# Replacements in an antibody Fv directed at a YkoF-like protein

The target is a protein from Koleobacter methoxysyntrophicus, or possibly one domain of it, annotated as containing a putative thiamin/hydroxymethyl pyrimidine-binding YkoF domain. The site spans two helical stretches, a loop and a short length of strand.

Target sequence: MSCQLAFYPLETKNINDAVNQVLSIIDTAPVQSETTPLNTLIFGELENIVKLLEKIASVMDKRGIKFAMQVSLSNHCGCKG

Starting heavy and light variable domains: VH: EVQLVESGGGLVQPGGSLRLSCAASGFTSSSYSIHWVRQAPGKGLEWVGWIYLSKGYTDYADSVKGRFTISADTSKNTAYLQMNSLRAEDTAVYYCARLKQDENYWGQGTLVTVSS VL: DIQMTQSPSSLSASVGDRVTITCRASQDIHDDLAWYQQKPGKAPKLLIYSADKLLSGVPSRFSGSGSGTDFTLTISSLQPEDFATYYCQQHDDLVWTFGQGTKVEIK

Backbone model:
């Protein structure tokens, strides 16, 4: 399974800080990931990807960071998903 | 294989400063997080903080906020723990670690002793 | 920071005994709990992540359960090599915390 994630902090002066919090959440998750200037590509089991997306939202809510997030899922690629 | 090596531990007086290094090797990515975890003699594990190496973002446990700073030199795959205003309770073996939920790698640890 | 409280602080048991260690979080951490084993003079070894997922190479006598705030590590038949201190650790928040540890001694 592959996932494309674009994360957009809203109403914050610390945009890079919010993005880097999300990147660290992804980095510790039981998935493979690759970050580009435009998005983060995530590869792994669907269950782990869905749990990761839920955790990102939960942590941002807990820290009072407003956000928007665009997610594309695919079961088709040459990836190990 | 991932390997982590801490260095820079030693004896320091209360109120003093010390910088620890964590040299990382064997990573296939230049972008990953490194955690610092300490263990006082005969005591439990305490998470200290982390850094996401390529971006420099950090977070810390309350017990060290404002006194400790984690940084990195991504060209050397090395993270640093700068410890200021040291107290006797900071005496511990300090580990650097690569901690994923399903996979982790630990260094051997370096001892920091804070004593007058 | 999320407080993690382990029980008991120490225990003694015989080879073959069933051992249960509990861990309580100060708030809901979903299933974001890991269990570690640490032997004297060694770095901790990860046993279980996401409350109940056993790492490859960890003996099947180890199991984990729980969600929310209450979690359990079980060793179904204690072996001599299981003498160690066990820690729970939450990874629900960006700031991680460990429990205080449970020392398991073999009689």
């Amino acid at each position: 399974m592959s996932c494309q994630l674009a994360f957009y902090p809203l109403e914050t002066k610390n945009i890079n800080d919010a993005v880097n919090q999300v990147l660290s959440i992804i980095d510790t998750a039981p998935v493979q990931s690759e970050t580009t200037p435009l998005n983060t590509l995530i590869f792994g089991e669907l269950e782990n990807i869905v749990k990761l997306l839920e955790k990102i939202a939960s942590v941002m809510d807990k820290r009072g960071i407003k956000f928007a997030m665009q997610v594309s899922l695919s079961n088709h690629c040459g990836c190990k998903g | 294989e991932v390997q982590l090596v801490e260095s820079g531990g030693g004896l320091v007086q209360p109120g003093g400063s010390l910088r620890l290094s964590c040299a990382a090797s064997g990573f296939t990515s230049s972008s990953y997080s490194i955690h610092w975890v300490r263990q006082a003699p005969g005591k439990g594990l305490e998470w200290v903080g982390w850094i996401y190496l390529s971006k420099g973002y950090t977070d810390y446990a309350d017990s060290v906020k404002g006194r400790f700073t984690i940084s990195a030199d991504t060209s050397k795959n090395t993270a640093y723990l700068q410890m200021n205003s040291l107290r006797a309770e900071d005496t511990a073996v300090y580990y650097c670690a690569r901690l994923k939920q399903d996979e982790n790698y630990w260094g051997q640890g370096t001892l920091v002793t804070v004593s007058s | 920071d999320i407080q993690m409280t382990q029980s008991p602080s120490s225990l003694s048991a015989s080879v073959g005994d069933r051992v249960t260690i509990t861990c309580r979080a100060s708030q809901d951490i979903h299933d974001d709990l890991a269990w570690y084993q640490q032997k004297p003079g060694k770095a901790p070894k990860l046993l279980i992540y996401s409350a109940d997922k056993l790492l490859s190479g960890v003996p099947s006598r180890f199991s984990g359960s729980g969600s929310g705030t209450d979690f359990t590590l079980t060793i179904s038949s204690l072996q001599p090599e299981d003498f160690a201190t066990y820690y729970c650790q939450q990874h629900d928040d960006l700031v991680w915390t460990f429990g205080q540890g449970t020392k398991v001694e073999i009689k």

All structures and effects here are predicted; no measured data enter into them. Numbering runs sequentially along each chain, without an antibody scheme. Binder residues are marked heavy or light, and unmarked residues belong to the target. Each candidate is built on and compared with the parent sequence, the best design up to that point, and only improvements are carried forward.

Candidate 1. Light Asp92, which forms a salt bridge with Lys62, changes to Phe. The predicted effect on binding is neutral, and the parent sequence stays. The ring rests against Ser58, and this packing may offset the lost charge pair.

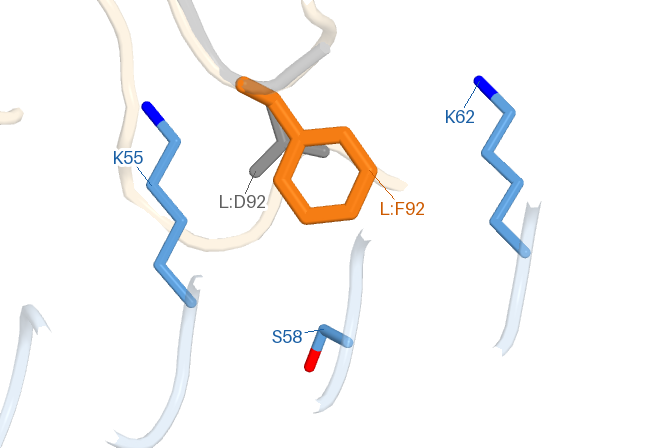
Light Asp92 to Phe near target Lys55, Ser58 and Lys62, with the old side chain gray, the new one orange and target residues blue. Only one of the repeated predictions is pictured each time, with dashes for its possible hydrogen bonds; only those that persist from model to model count as bonds in the text.

Candidate 2. Light His91, whose backbone hydrogen-bonds to Lys55, becomes Phe. The change is predicted to help binding, and this becomes the parent sequence. The backbone bond persists, and heavy Gln101 gains packing against Thr28. Phe adds no direct contact, so the less polar ring may act by settling the neighboring loops.

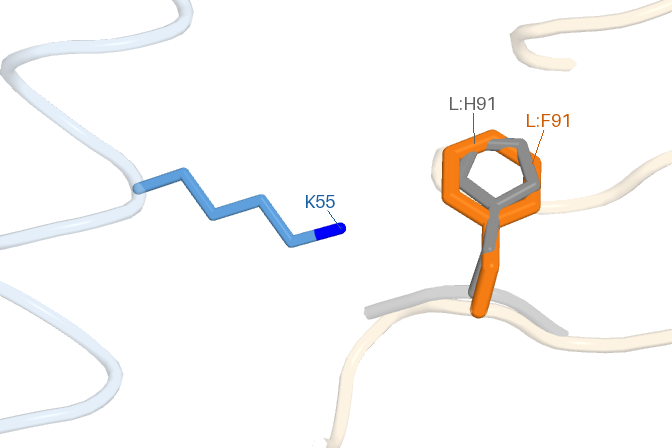
Light His91 to Phe beside target Lys55.

Candidate 3. The replacement is heavy Asp102 to Tyr, at a position lying against Pro30. We would expect weaker binding than the parent sequence's. Tyr keeps that contact and bonds to the Val31 backbone, but light Asp32 loses its salt bridge with Lys55. The distant loss may outweigh the local gain.

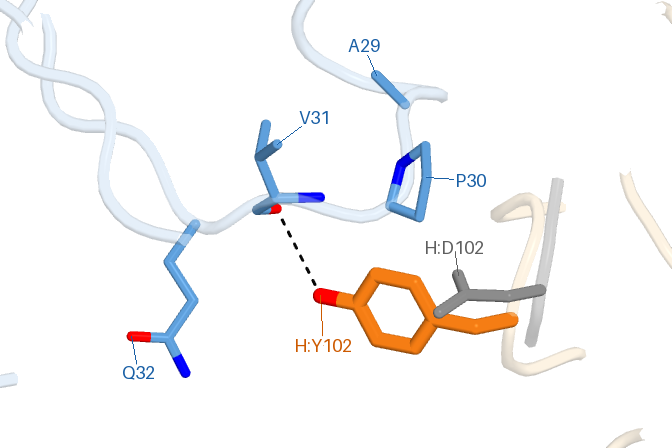
Heavy Asp102 to Tyr beside target Pro30 and Val31.

Candidate 4. Heavy Tyr57, packed against Asn20 and Gln21, becomes Asn, and light Asp93, paired with Arg63, becomes Glu. The variant shows a predicted gain in affinity, and both replacements enter the parent sequence.

Heavy Asn57 hydrogen-bonds to Asn20 and touches Leu23, while the longer light Glu93 reaches both Lys62 and Arg63. Heavy Ser31 picks up Glu34 and Thr35, though heavy Asp59 loses its bridge to Arg63. Better polar pairing is a plausible cause, but neither replacement can be credited alone.

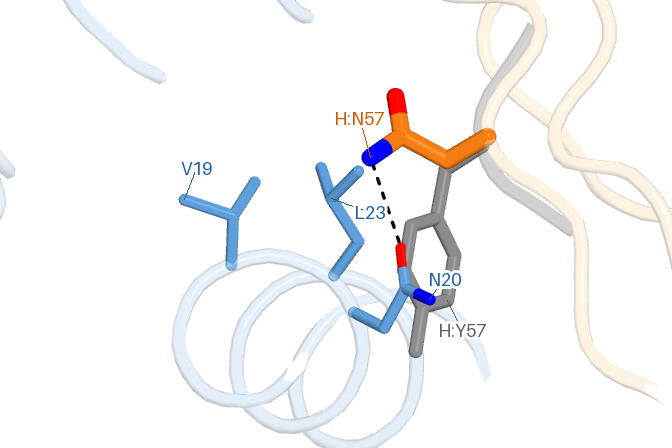
Heavy Tyr57 to Asn near target Val19, Asn20 and Leu23, with the old binder laid onto the new pose.

Candidate 5. Heavy Leu99 to Gln is combined with light Ser50 to Trp; the old residues only graze Thr28 and Lys51, respectively. The pair is predicted to weaken binding greatly. No reliable bound arrangement emerges, so contacts offer no explanation. The Trp may lack room, or heavy Leu99 may support its own loop.

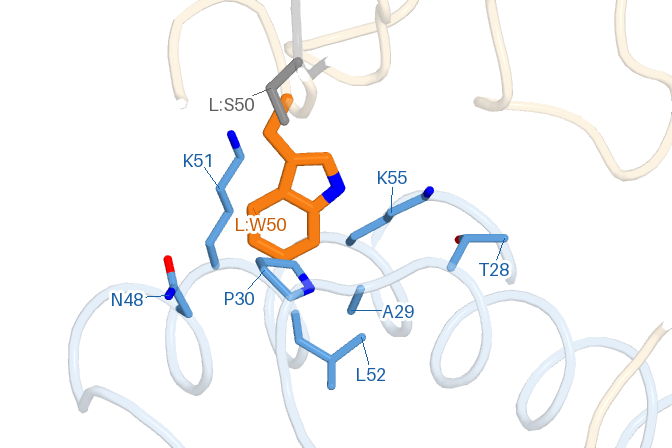
Light Ser50 to Trp near target Pro30, Lys51 and Lys55.

Candidate 6. Heavy Lys100, which lies against Thr28 and bonds to the backbone of Ala29 and Val31, becomes Asn. Light Glu93, bridging Lys62 and Arg63, becomes Val. With both present, predicted affinity falls sharply. Asn bonds only to the Asp27 backbone, Val forms no salt bridge, and heavy Ser33 and heavy Gln101 lose their backbone bonds. Removing two long, charged anchors probably loosens the interface.

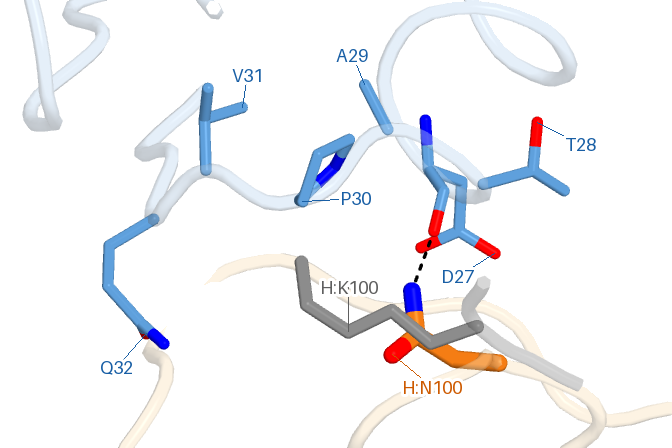
Heavy Lys100 to Asn beside target residues Asp27 through Gln32.

Candidate 7. Heavy Leu99, at the fringe of Thr28, becomes Tyr. Light Leu94, which contacts Asn20 and Ser24 and bonds through its backbone to Gln21, becomes Ile. The computed effect is unfavorable for binding. Tyr remains marginal, and Ile packs against all three residues without the backbone bond. Heavy Gln101 also loses its backbone pairing with Thr28. Contacts gained elsewhere, including a salt bridge from light Asp92 to Lys55, apparently do not compensate.

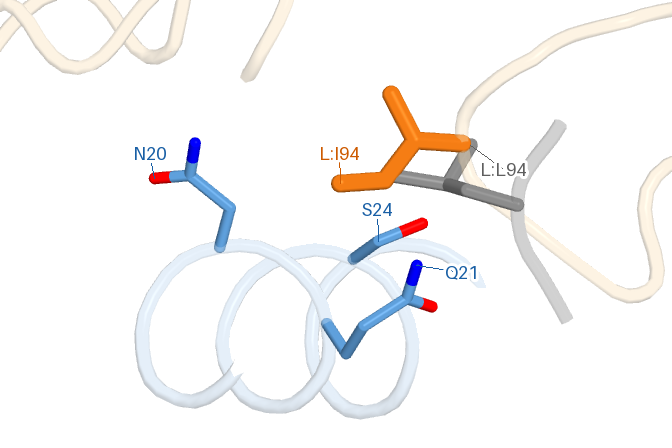
Light Leu94 to Ile beside target Asn20, Gln21 and Ser24.

Candidate 8. Heavy Ser33, which hydrogen-bonds to Asp27 through both side chain and backbone, changes to Tyr. The change is predicted to hurt binding severely. The ring extends along Leu23 and Ser24 to Asn20, the side-chain bond to Asp27 disappears, and the binder shifts. Heavy Trp50 and heavy Tyr52 both lose packing, suggesting that the space suits only a small residue.

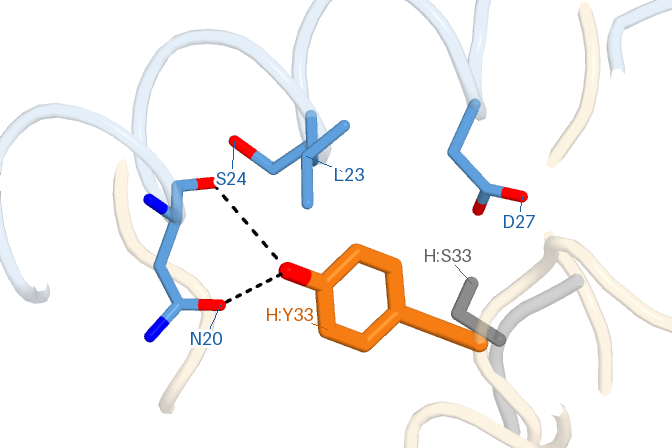
Heavy Ser33 to Tyr near target Asn20, Leu23, Ser24 and Asp27.

Candidate 9. Heavy Ser31, touching Glu34 and bonded to the Thr35 backbone, becomes Asp. Heavy Lys55, resting on Leu23 and Thr35, becomes His. Binding is expected to be far weaker than the parent sequence's. Both new residues add hydrogen bonds to the strand, and heavy Gln101 loses packing on Thr28, which hardly explains so large a drop. Placing an acid beside Glu34 while removing a nearby positive charge may be costly.

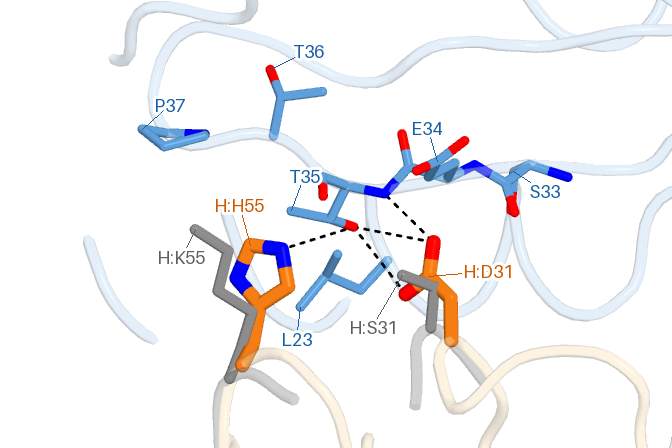
Heavy Ser31 to Asp and heavy Lys55 to His near target Leu23, Glu34 and Thr35.

Candidate 10. Heavy Tyr52, which covers Leu23, Asp27 and Thr35 and bonds to the last, becomes Ser. Heavy Gln101, backbone-paired with Thr28 and touching it and Pro30, becomes Trp. The variant shows a large modelled loss in affinity. Ser has only a bond to Asp27, while Trp reaches across to Lys51, Leu52 and Lys55. The binder shifts, and heavy Ser31 leaves the strand. Lost aromatic packing, added bulk or both may be responsible.

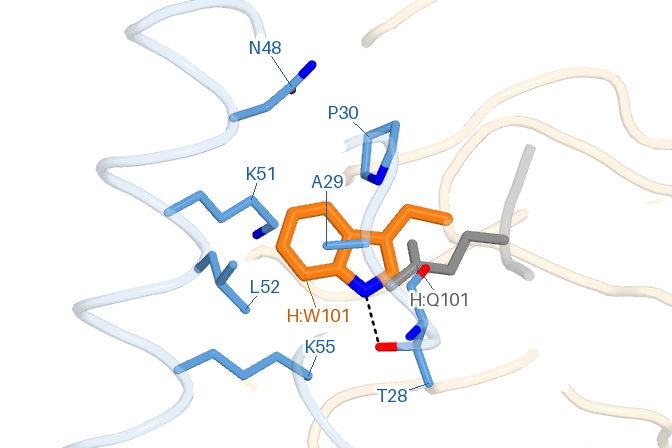
Heavy Gln101 to Trp near target Thr28, Pro30, Lys51 and Lys55.

Candidate 11. Heavy Ser33, the hydrogen-bond partner of Asp27, becomes Asp, and heavy Leu99, just brushing Thr28, becomes Phe. Together they are predicted to weaken binding drastically, and no dependable complex is obtained. Repulsion between the new acid and Asp27 is plausible, although the Phe may also contribute.

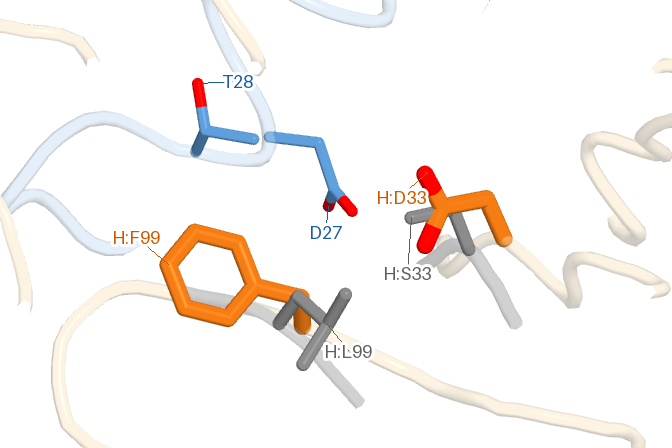
Heavy Ser33 to Asp and heavy Leu99 to Phe near target Asp27 and Thr28.

Candidate 12. Heavy Lys55, against Leu23 and Thr35, becomes Ile, and heavy Lys100, touching Thr28 and bonded to Ala29 and Val31, becomes Met. Should the binder carry both, its affinity is expected to fall. Ile retains only Thr35, and Met makes little contact. Met has roughly the reach of Lys but no amino group to offer backbone carbonyls, which likely accounts for part of the loss.

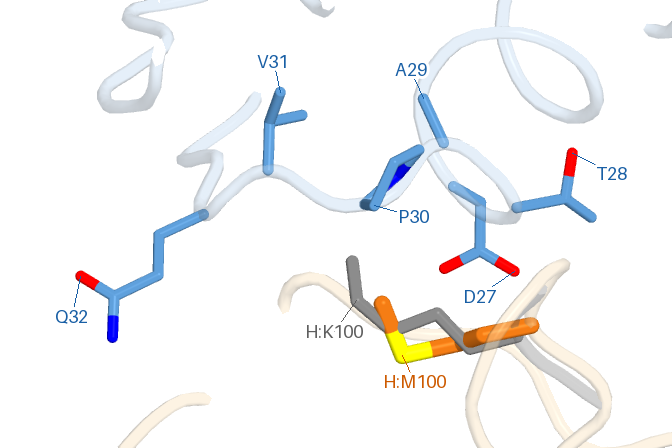
Heavy Lys100 to Met beside target Asp27, Thr28, Ala29 and Val31.

Candidate 13. Heavy Gln101, engaged with Thr28 and Pro30, becomes Met, and heavy Asp102, also on Pro30, becomes Glu. The predicted effect is neutral, so the parent sequence stands. Neither new residue holds a consistent contact, and heavy Lys100 stops packing against Thr28. The contacts do not explain this tolerance, though it suggests that the tip of this binder loop is adaptable.

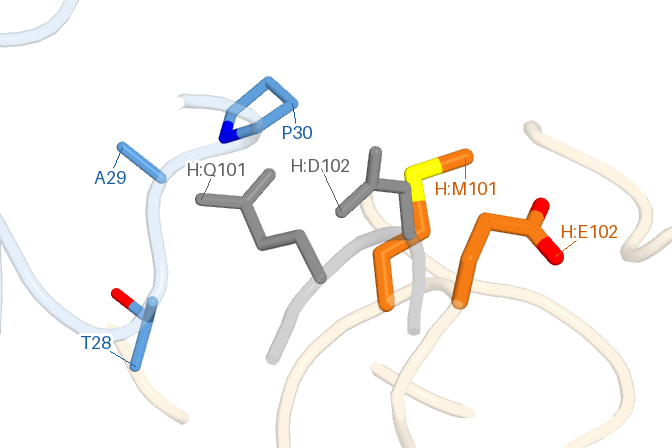
Heavy Gln101 to Met and heavy Asp102 to Glu near target Thr28, Ala29 and Pro30.

Candidate 14. Heavy Gln101, on Thr28 and Pro30, becomes Glu. Light Asp92, salt-bridged to Lys62 and backbone-bonded to Lys55, becomes Tyr. The change is predicted to help binding, and both replacements join the parent sequence.

Heavy Glu101 keeps the backbone pairing with Thr28 and adds packing on Ala29. Light Tyr92 bonds to Ser58 and lies against Val59. Light Gln27 now engages Lys62, and heavy Lys100 bonds to the Asp27 backbone. The new acid may suit nearby Lys51, and the ring may cover the helix better, but their contributions are not separated.

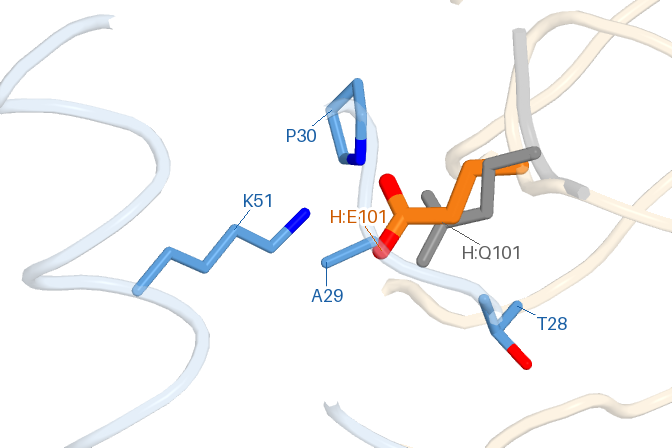
Heavy Gln101 to Glu near target Thr28, Ala29, Pro30 and Lys51.

Candidate 15. Heavy Tyr52, spanning Leu23, Asp27 and Thr35, becomes Glu, and light Leu94, set against Asn20, Gln21 and Ser24, becomes Tyr. We would expect much weaker binding than the parent sequence's. Glu touches only Leu23, while the new Tyr reaches Asp17 and leaves Ser24. Heavy Ser33 loses its side-chain bond to Asp27, and heavy Trp50 and heavy Asn57 lose Leu23. Trading a ring for an acid beside Asp27 probably contributes.

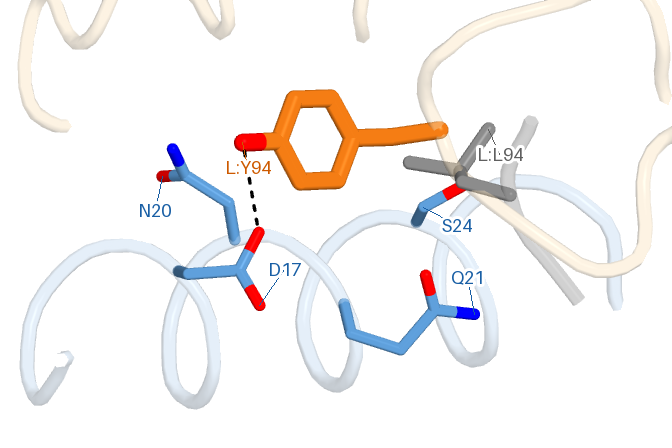
Light Leu94 to Tyr near target Asp17, Asn20, Gln21 and Ser24.

Candidate 16. Light Tyr92, bonded to Ser58 and resting on Val59, changes to Leu. The variant shows essentially no change in predicted affinity and is not adopted. Leu keeps the Val59 contact without the hydrogen bond, so neither the hydroxyl nor the ring appears essential.

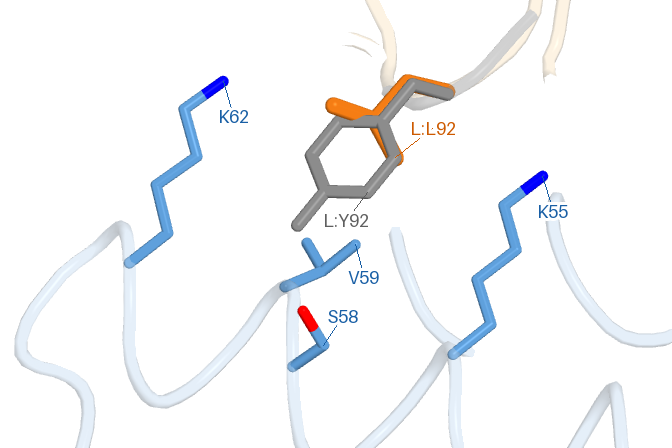
Light Tyr92 to Leu near target Ser58, Val59 and Lys62.

Candidate 17. Heavy Ser31, on Glu34 and Thr35, becomes Arg, and heavy Ser33, bonded to Asp27, becomes Thr. The pair is predicted to weaken binding greatly. Arg makes only glancing contact and does not pair with Glu34. Thr preserves both Asp27 bonds and touches Ser24, but heavy Trp50 and heavy Tyr52 lose packing. Even an added methyl group may crowd this region, though the Arg could equally be responsible.

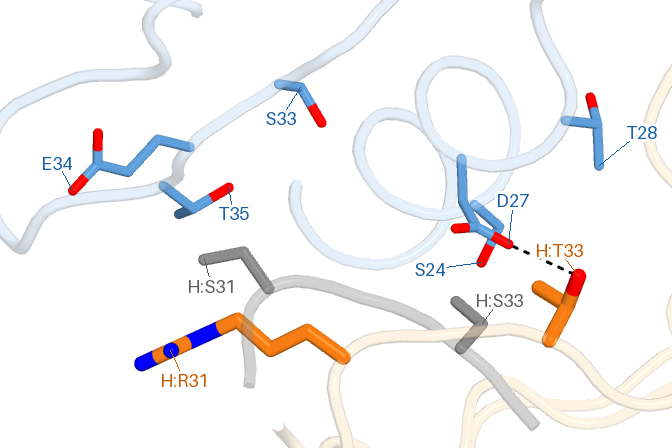
Heavy Ser33 to Thr and heavy Ser31 to Arg near target Ser24, Asp27, Glu34 and Thr35.

The best design is candidate 14, which is predicted to bind far better than the starting Fv, with a confidently modelled interface. It carries heavy Tyr57 to Asn, heavy Gln101 to Glu, light His91 to Phe, light Asp92 to Tyr and light Asp93 to Glu.

Final sequence: VH: EVQLVESGGGLVQPGGSLRLSCAASGFTSSSYSIHWVRQAPGKGLEWVGWIYLSKGNTDYADSVKGRFTISADTSKNTAYLQMNSLRAEDTAVYYCARLKEDENYWGQGTLVTVSS VL: DIQMTQSPSSLSASVGDRVTITCRASQDIHDDLAWYQQKPGKAPKLLIYSADKLLSGVPSRFSGSGSGTDFTLTISSLQPEDFATYYCQQFYELVWTFGQGTKVEIK

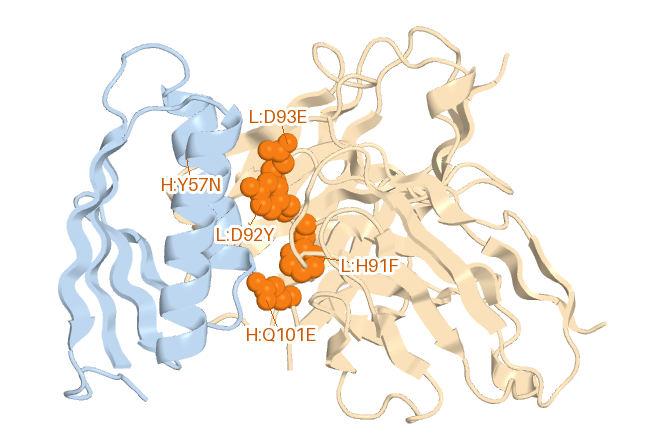
The final complex, with the target pale blue, the binder pale orange and side chains that differ from the start as orange spheres.

The predictions favor an interface centered on Asp27, with a small hydrogen-bonding Ser at heavy 33, a salt bridge from heavy Arg98, and the amino group of heavy Lys100 meeting the backbone of Asp27, Ala29 and Val31. Around Asn20, Leu23, Ser24 and Thr35, they favor aromatic packing by heavy Trp50 and heavy Tyr52, flanked by heavy Ser31, heavy Lys55, heavy Asn57 and light Leu94. The basic helix suits acids: light Asp31 for Lys51, light Asp32 for Lys55, and light Glu93 for Lys62 and Arg63. Phe is preferred to His at light 91, while light 92 accepts varied side chains and heavy 101 appears fairly tolerant.

The predictions disfavor Tyr at heavy 33 or heavy 102. On the weaker evidence of paired replacements, they also disfavor acids facing Asp27 or Glu34, loss of the heavy Tyr52 ring or the heavy Lys100 charge, and changes to heavy Leu99. Added contacts often accompany weaker predicted binding, so a replacement is best judged by whether the rest of the interface stays in place.